# Designing a nanobody against Nuclear RNA export factor 2

The target, a *Drosophila melanogaster* Nuclear RNA export factor 2–Panoramix fusion: SQAEEDSLDVKDHKLLLFQEVTGLISTWVTSIVEEADWDFERALKLFIQKNADHEIPDLAFAKLGSHMNTVNLSKADKRSLAVARAELVLEQIQQKAN

The starting nanobody, numbered sequentially along its chain: QVQLVESGGGLVQAEGSLRLSCLVSGDISDDYWLGWYRQAPGKQREFVARINSYGSTAYADSVRGRFTISKDNSKKTLYLQMGSLQPEDTAVYYCRLLPLGGYWGQGTQVTVSS

Computed backbone of the complex, before any changes:
């Protein structure tokens, strides 16, 4: 929302949730969320774009699956899992907008 | 359990300096954010500065250039060096740890007189 001012807890929650979805280390999480002006949908789109543009190194995905893993992938590619999860969350957000 | 204890506040004249400390105890994630936040009477808490486990920093526009966040991993201590203090910096200052966030200590009072 344009005029909505995020509270302290909302911004902290966005950092935590974005890290949970993408598995990115905190440096990359903060950079992307800030570039997206703390708009969670925009942050997910930006992550997908930056990944497709080869801007995100493999090392950035060090937090994927460290505390949970509900999906069993055929290959150990943390990047592919992160993108799939981001796309699922985007679909859920866009479905609620309809 | 994780505990955060703020210290170093006090009364200081405008244009003065002060260094706050936050002692972190307990088991924490190997990738985290530590931040300073402040709350003036009658206002919502606001973000001041943040540092991640890799040393990357961010600052609120109102303090950029005047405050410096840092940490000492060996002492498990977060610092906020505050310079060029103004009366509007008067607040209770808190530190917070993420992802194990949601903990707010009692904070440390900073009072800046003109």

All structures and binding effects here are model predictions, and experiments might show something different.

## The CDR2 face

Q: Do the nanobody substitutions N52T and A58S, both in CDR2, damage the interface?

A: No, predicted binding improves greatly, and this candidate becomes the current lead. The starting design has no reliable pose. Now Thr52 rests against the target's Ser26 and Thr27 and hydrogen-bonds to Thr27, while Ser58 hydrogen-bonds to the target's Glu34. Small hydroxyl side chains seem to suit this polar surface, though neither substitution can be credited alone.

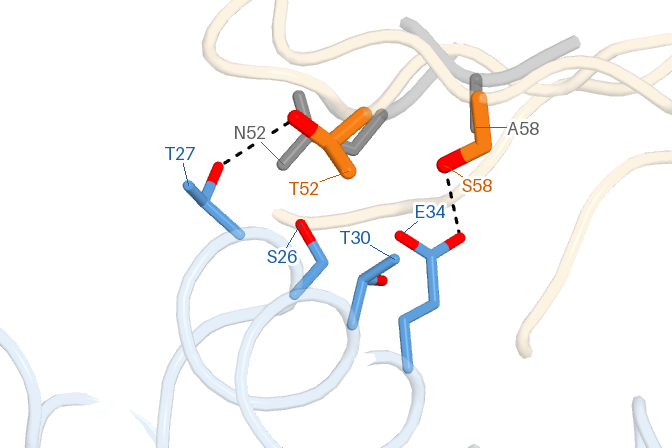
N52T and A58S beside target Ser26, Thr27, Thr30 and Glu34, with old side chains gray, new ones orange and target residues blue. Each close-up shows one of several predicted models, with close polar atoms joined by dashes; only those that persist from model to model count as bonds in the text.

Q: Would the R50Y candidate be preferred over the current lead?

A: No, the lead is predicted to bind far better. Its Arg50, in CDR2, forms a salt bridge with the target's Asp12 and lies against Leu15. With tyrosine, no convincing pose emerges, perhaps because a rigid ring fits poorly here.

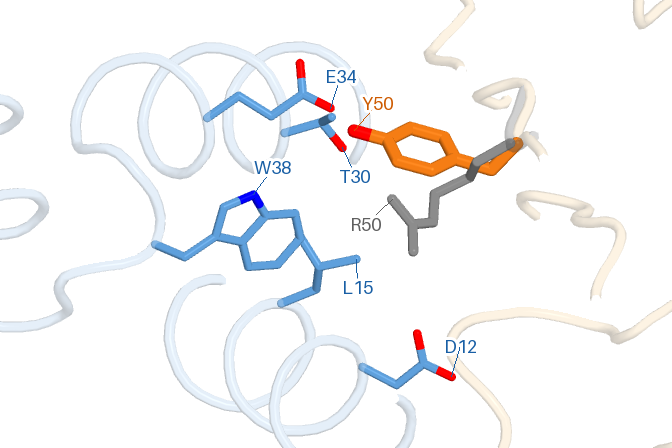
R50Y, laid onto the earlier pose, near target Asp12 and Leu15.

Q: Would R50Q strengthen the binder's grip?

A: No, predicted binding stays roughly where it was, and Arg50 remains. Gln50 trades the salt bridge for a hydrogen bond to the target's Asp12, suggesting that charge is dispensable here. The binder's Tyr37 shifts from target Leu8 to Asp9, its Arg45 leaves Leu8, and its Arg96 loses a salt bridge to Asp9.

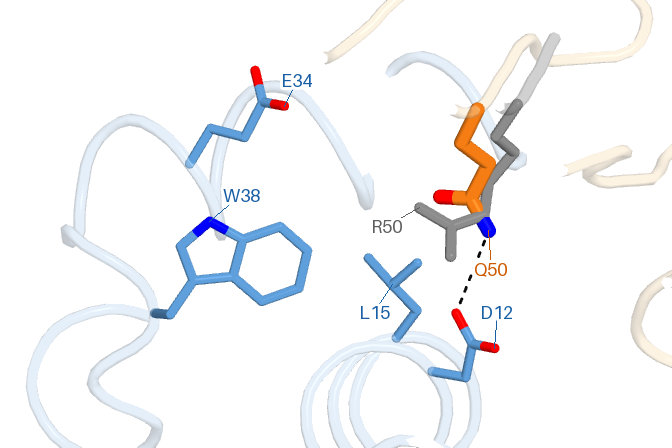
R50Q near target Asp12 and Leu15.

## CDR2 and the flanking loops

Q: Do W33F in CDR1 and P99G in CDR3 harm the interface?

A: Yes, predicted binding suffers badly. Phe33 keeps tryptophan's contacts with the target's Leu15, Ser26 and Val29, but loses Gln19 and, lacking a ring NH, the hydrogen bond to Thr30. Gly99 only grazes the target's Leu16, where proline sat snugly, and the binder's Leu98 leaves it too. A new hydrogen bond from binder Ser56 to target Thr27 evidently cannot compensate. Either substitution could be responsible.

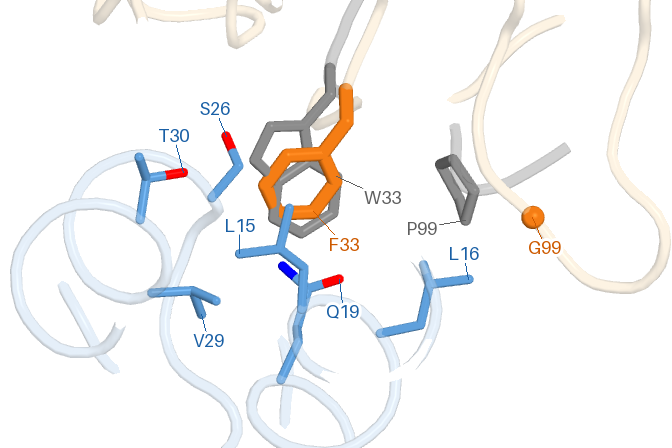
W33F and P99G near target Leu15, Leu16, Gln19 and Thr30.

Q: Would S58H engage the target better than the current lead?

A: No, the lead is predicted to bind better. His58 keeps the hydrogen bond to the target's Glu34 and adds packing against Thr30 and Glu34. These contacts do not explain the decline, though the ring may be awkward to accommodate.

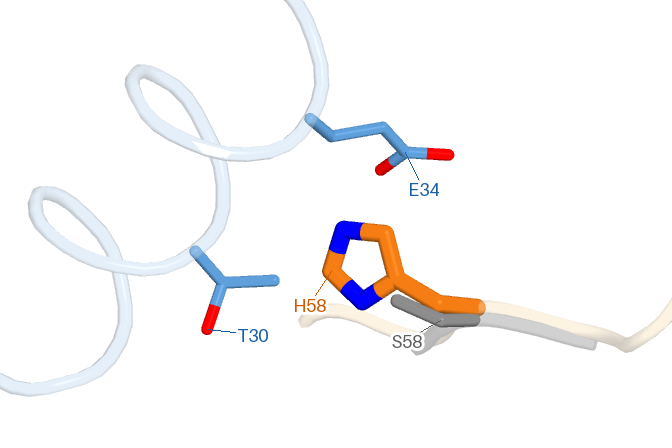
S58H beside target Thr30 and Glu34.

Q: Would R50K tighten the grip?

A: No, the predicted grip weakens sharply, leaving no dependable pose. Lysine keeps the charge that pairs Arg50 with the target's Asp12, yet neutral glutamine fares much better. Arginine and glutamine both end in flat hydrogen-bonding groups, so that geometry may matter more than charge.

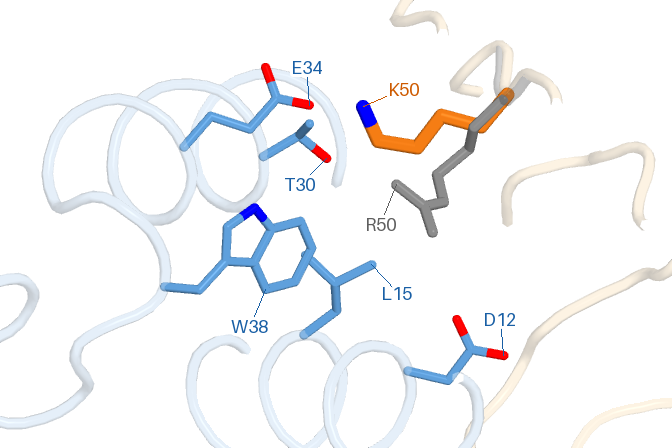
R50K, laid onto the earlier pose, near target Asp12 and Leu15.

Q: Do T52Q and the CDR3 substitution L98Y damage the interface?

A: Yes, modelled binding suffers severely, and the pose becomes uncertain. In the lead, Thr52 fits against the target's Ser26 and Thr27, and Leu98 against Asp12 and Leu16. Both replacements are larger, so crowding at either site is plausible.

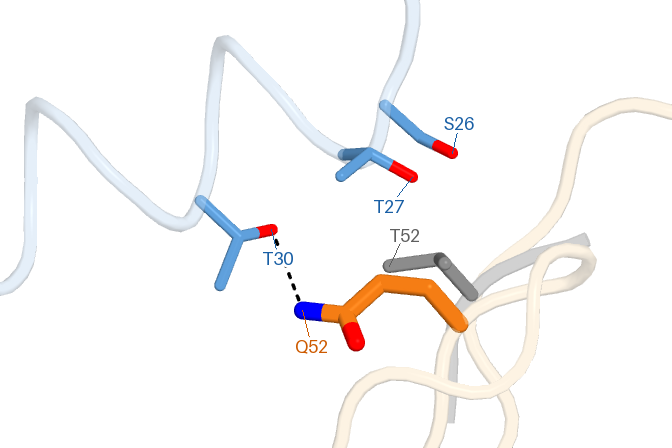
T52Q beside target Ser26, Thr27 and Thr30.

Q: Would a candidate with Y54W and S58T, both in CDR2, be preferred?

A: No, the current lead is predicted to bind far better, and the candidate has no trustworthy pose. In the lead, Tyr54 leans on the target's loop residue Ile25 and Ser58 bonds to Glu34. Tryptophan's larger ring or threonine's extra methyl could disturb that fit.

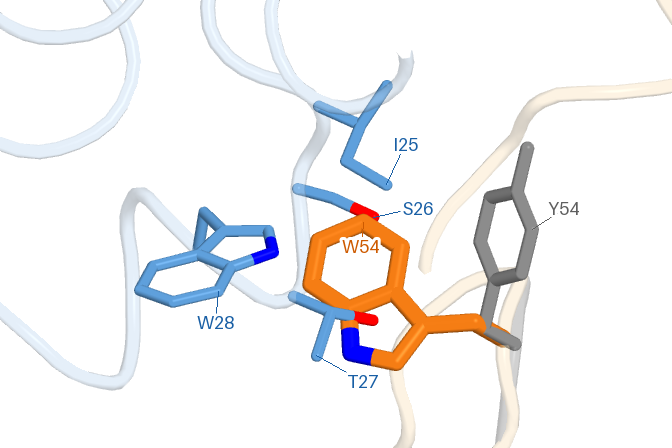
Y54W, laid onto the earlier pose, near target Ile25 and Trp28.

Q: Would T52I strengthen the hold on the target?

A: No, the predicted hold is much weaker. Ile52 still touches the target's Thr27 but cannot hydrogen-bond to it, and loses Ser26. The binder's Tyr32 also loses its backbone hydrogen bond to target Ser26, its Asp31 leaves Lys63, and its Tyr37 moves from Leu8 to Asp12. Isoleucine branches like threonine, so the hydroxyl or the smaller size probably matters.

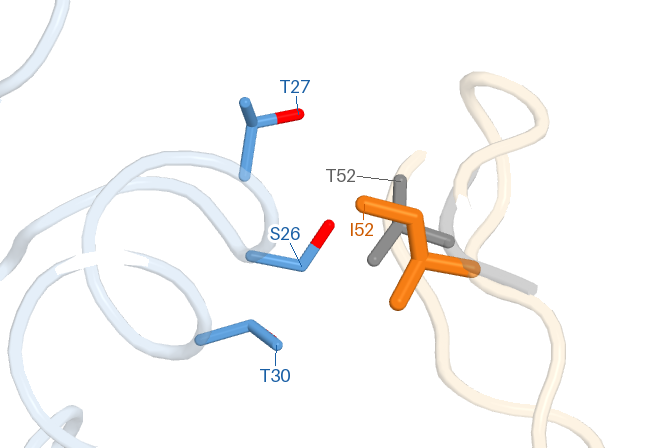
T52I beside target Ser26, Thr27 and Thr30.

Q: Does T52F harm the interface?

A: Yes, predicted binding suffers heavily, with no credible pose. Phenylalanine removes the hydroxyl that bonds to the target's Thr27 and adds considerable bulk, again suggesting a tight, polar site.

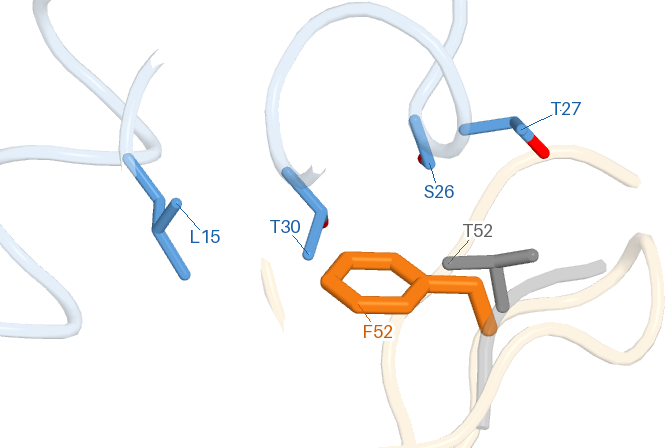
T52F near target Leu15, Ser26, Thr27 and Thr30.

## CDR3 and the rim of CDR2

Q: Would P99T be preferred over the current lead?

A: Yes, it is predicted to bind better and becomes the lead. Thr99 makes only glancing contact with the target's Leu16, less than proline does, but the binder's Leu98 now also reaches target Leu15. Removing proline's backbone constraint may let Leu98 settle onto this hydrophobic patch. Glycine, tried only alongside W33F, brought no such contact.

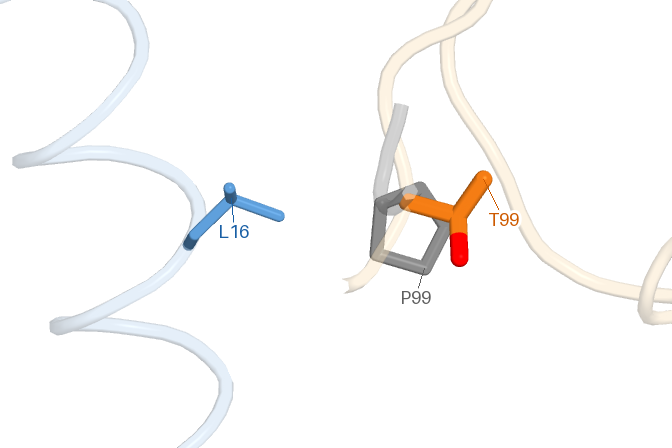
P99T beside target Leu16.

Q: Would R96N, in CDR3, strengthen the grip?

A: No, the predicted grip is far weaker, and no reliable pose remains. Arg96 forms salt bridges with the target's Asp9 and Asp12. Short, neutral asparagine probably lacks both the reach and the charge for this acidic pair.

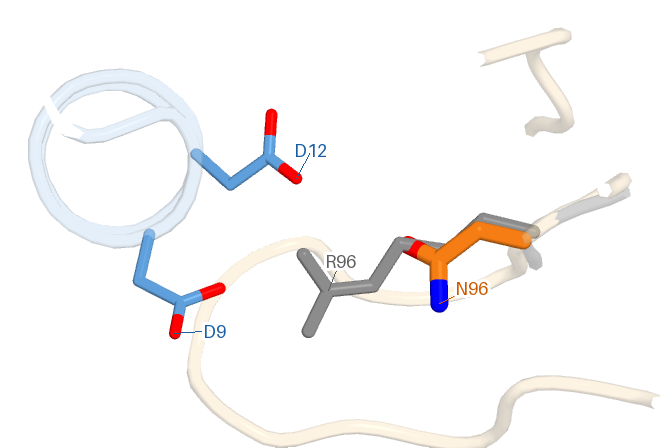
R96N, laid onto the earlier pose, near target Asp9 and Asp12.

Q: Do Y54W and S58R together damage the interface?

A: Yes, computed binding suffers greatly, with no settled pose. Arg58 could in principle pair with the target's Glu34, but is much longer than the serine bonded there. Tryptophan replacing Tyr54 against target Ile25 has now featured in two poor candidates, which casts suspicion on it without isolating it.

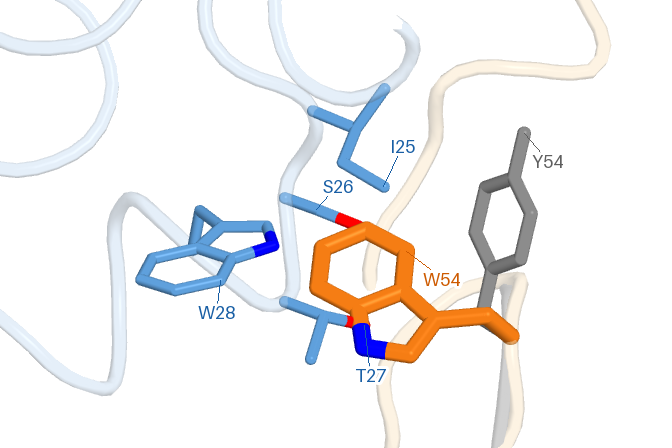
Y54W, laid onto the earlier pose, near target Ile25 and Trp28.

Q: Would S56K, in CDR2, be favored for engaging the target?

A: Yes, it is predicted to bind better and takes over as the current lead. Ser56 touches only the target's Thr27, whereas Lys56 stretches across Thr27, Thr30 and Ser31. The binder's Ser53 also gains a hydrogen bond to target Ser26. No salt bridge appears, so the benefit plausibly comes from lysine's long chain covering more of the helix.

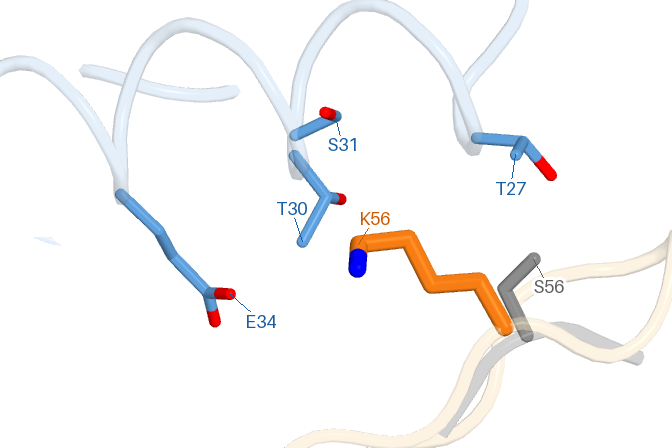
S56K near target Thr27, Thr30, Ser31 and Glu34.

## Around the target's Leu16 and Ser26

Q: Would L100I, in CDR3, tighten the grip?

A: No, predicted binding is about the same, and Leu100 stays. Either side chain merely brushes the target's Leu16, which may explain the indifference. The hydrogen bond from binder Ser53 to target Ser26 disappears at no evident cost.

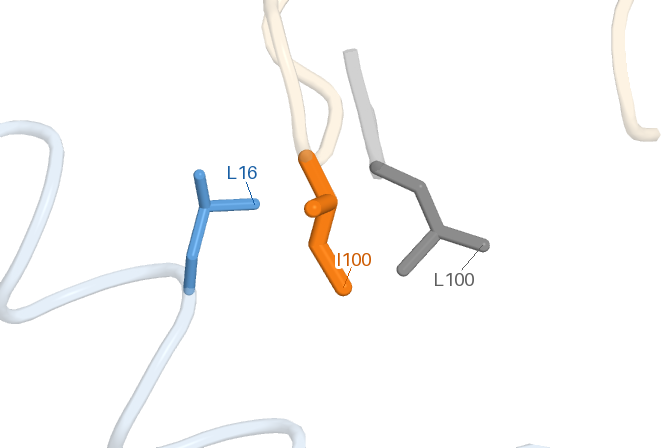
L100I beside target Leu16.

Q: Do R50Y and L98R harm the interface?

A: Yes, predicted binding drops steeply, and no convincing pose is found. Arg98 puts a charge where leucine nestles against the target's Leu15, Leu16 and Asp12. However, R50Y, which removes the salt bridge to Asp12, was already very costly alone, so the effect of L98R is unknown.

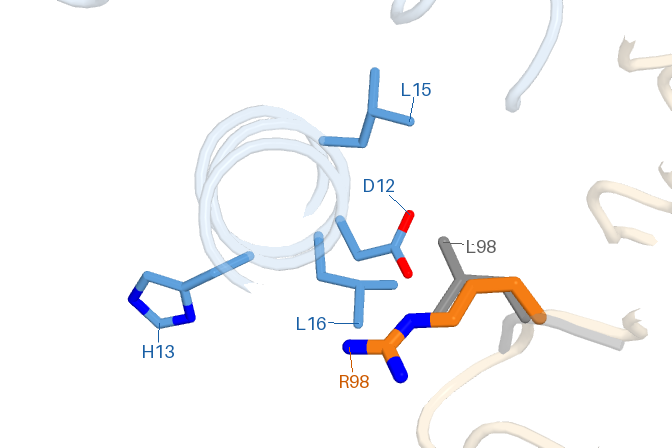
L98R near target Asp12, His13, Leu15 and Leu16.

Q: Would Y32F in CDR1, together with L100I, be preferred?

A: No, neither candidate nor lead is predicted to bind better, so the lead stands. Binder residue 32 hydrogen-bonds to the target's Ser26 through its backbone, which phenylalanine preserves. Ile100 again just skims target Leu16.

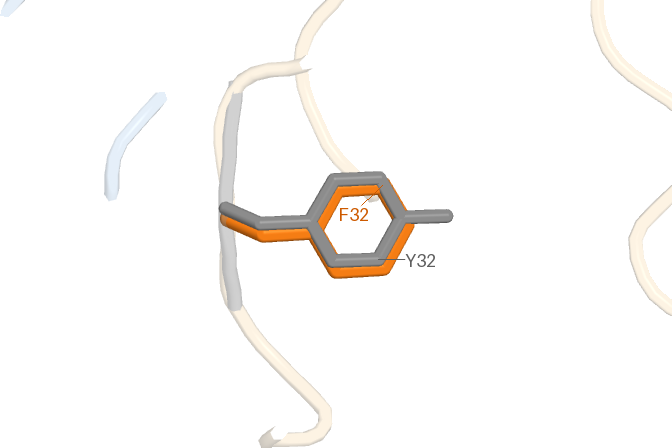
Y32F, with no target residue close enough to be drawn.

## The whole interface

The best design carries N52T, A58S, P99T and S56K. It has a confidently modelled interface and is predicted to bind far better than the start.

Its sequence: QVQLVESGGGLVQAEGSLRLSCLVSGDISDDYWLGWYRQAPGKQREFVARITSYGKTSYADSVRGRFTISKDNSKKTLYLQMGSLQPEDTAVYYCRLLTLGGYWGQGTQVTVSS

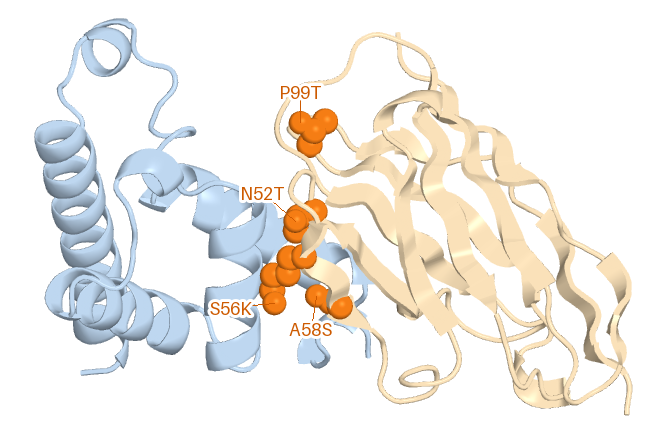
The final complex, with the target pale blue, the binder pale orange and side chains that differ from the start as orange spheres.

At the target's acidic Asp9 and Asp12, the predictions favor a long, positive Arg96 on the binder, with arginine or glutamine at position 50. The binder's framework residues Tyr37 and Arg45 cover target Leu8. Hydrophobic Leu98 sits on target Leu15 and Leu16, with threonine preferred to proline at neighbouring position 99. The binder's Trp33 spans target Leu15 to Thr30, supplying both a broad ring and a hydrogen bond, though neither it nor Leu98 was varied alone.

Along the target's polar stretch from Ser26 to Glu34, the predictions favor small hydroxyl side chains at binder positions 52 and 58 and a long lysine at 56. The binder's Asp31 hydrogen-bonds to target Gln19 and Ser26, and its Tyr54 rests on Ile25. Binder positions 32 and 100 tolerate the conservative substitutions tried.

The predictions argue against tyrosine or lysine at binder position 50, larger hydrophobic residues at 52, histidine at 58 and asparagine at 96, and more tentatively against tryptophan at 54.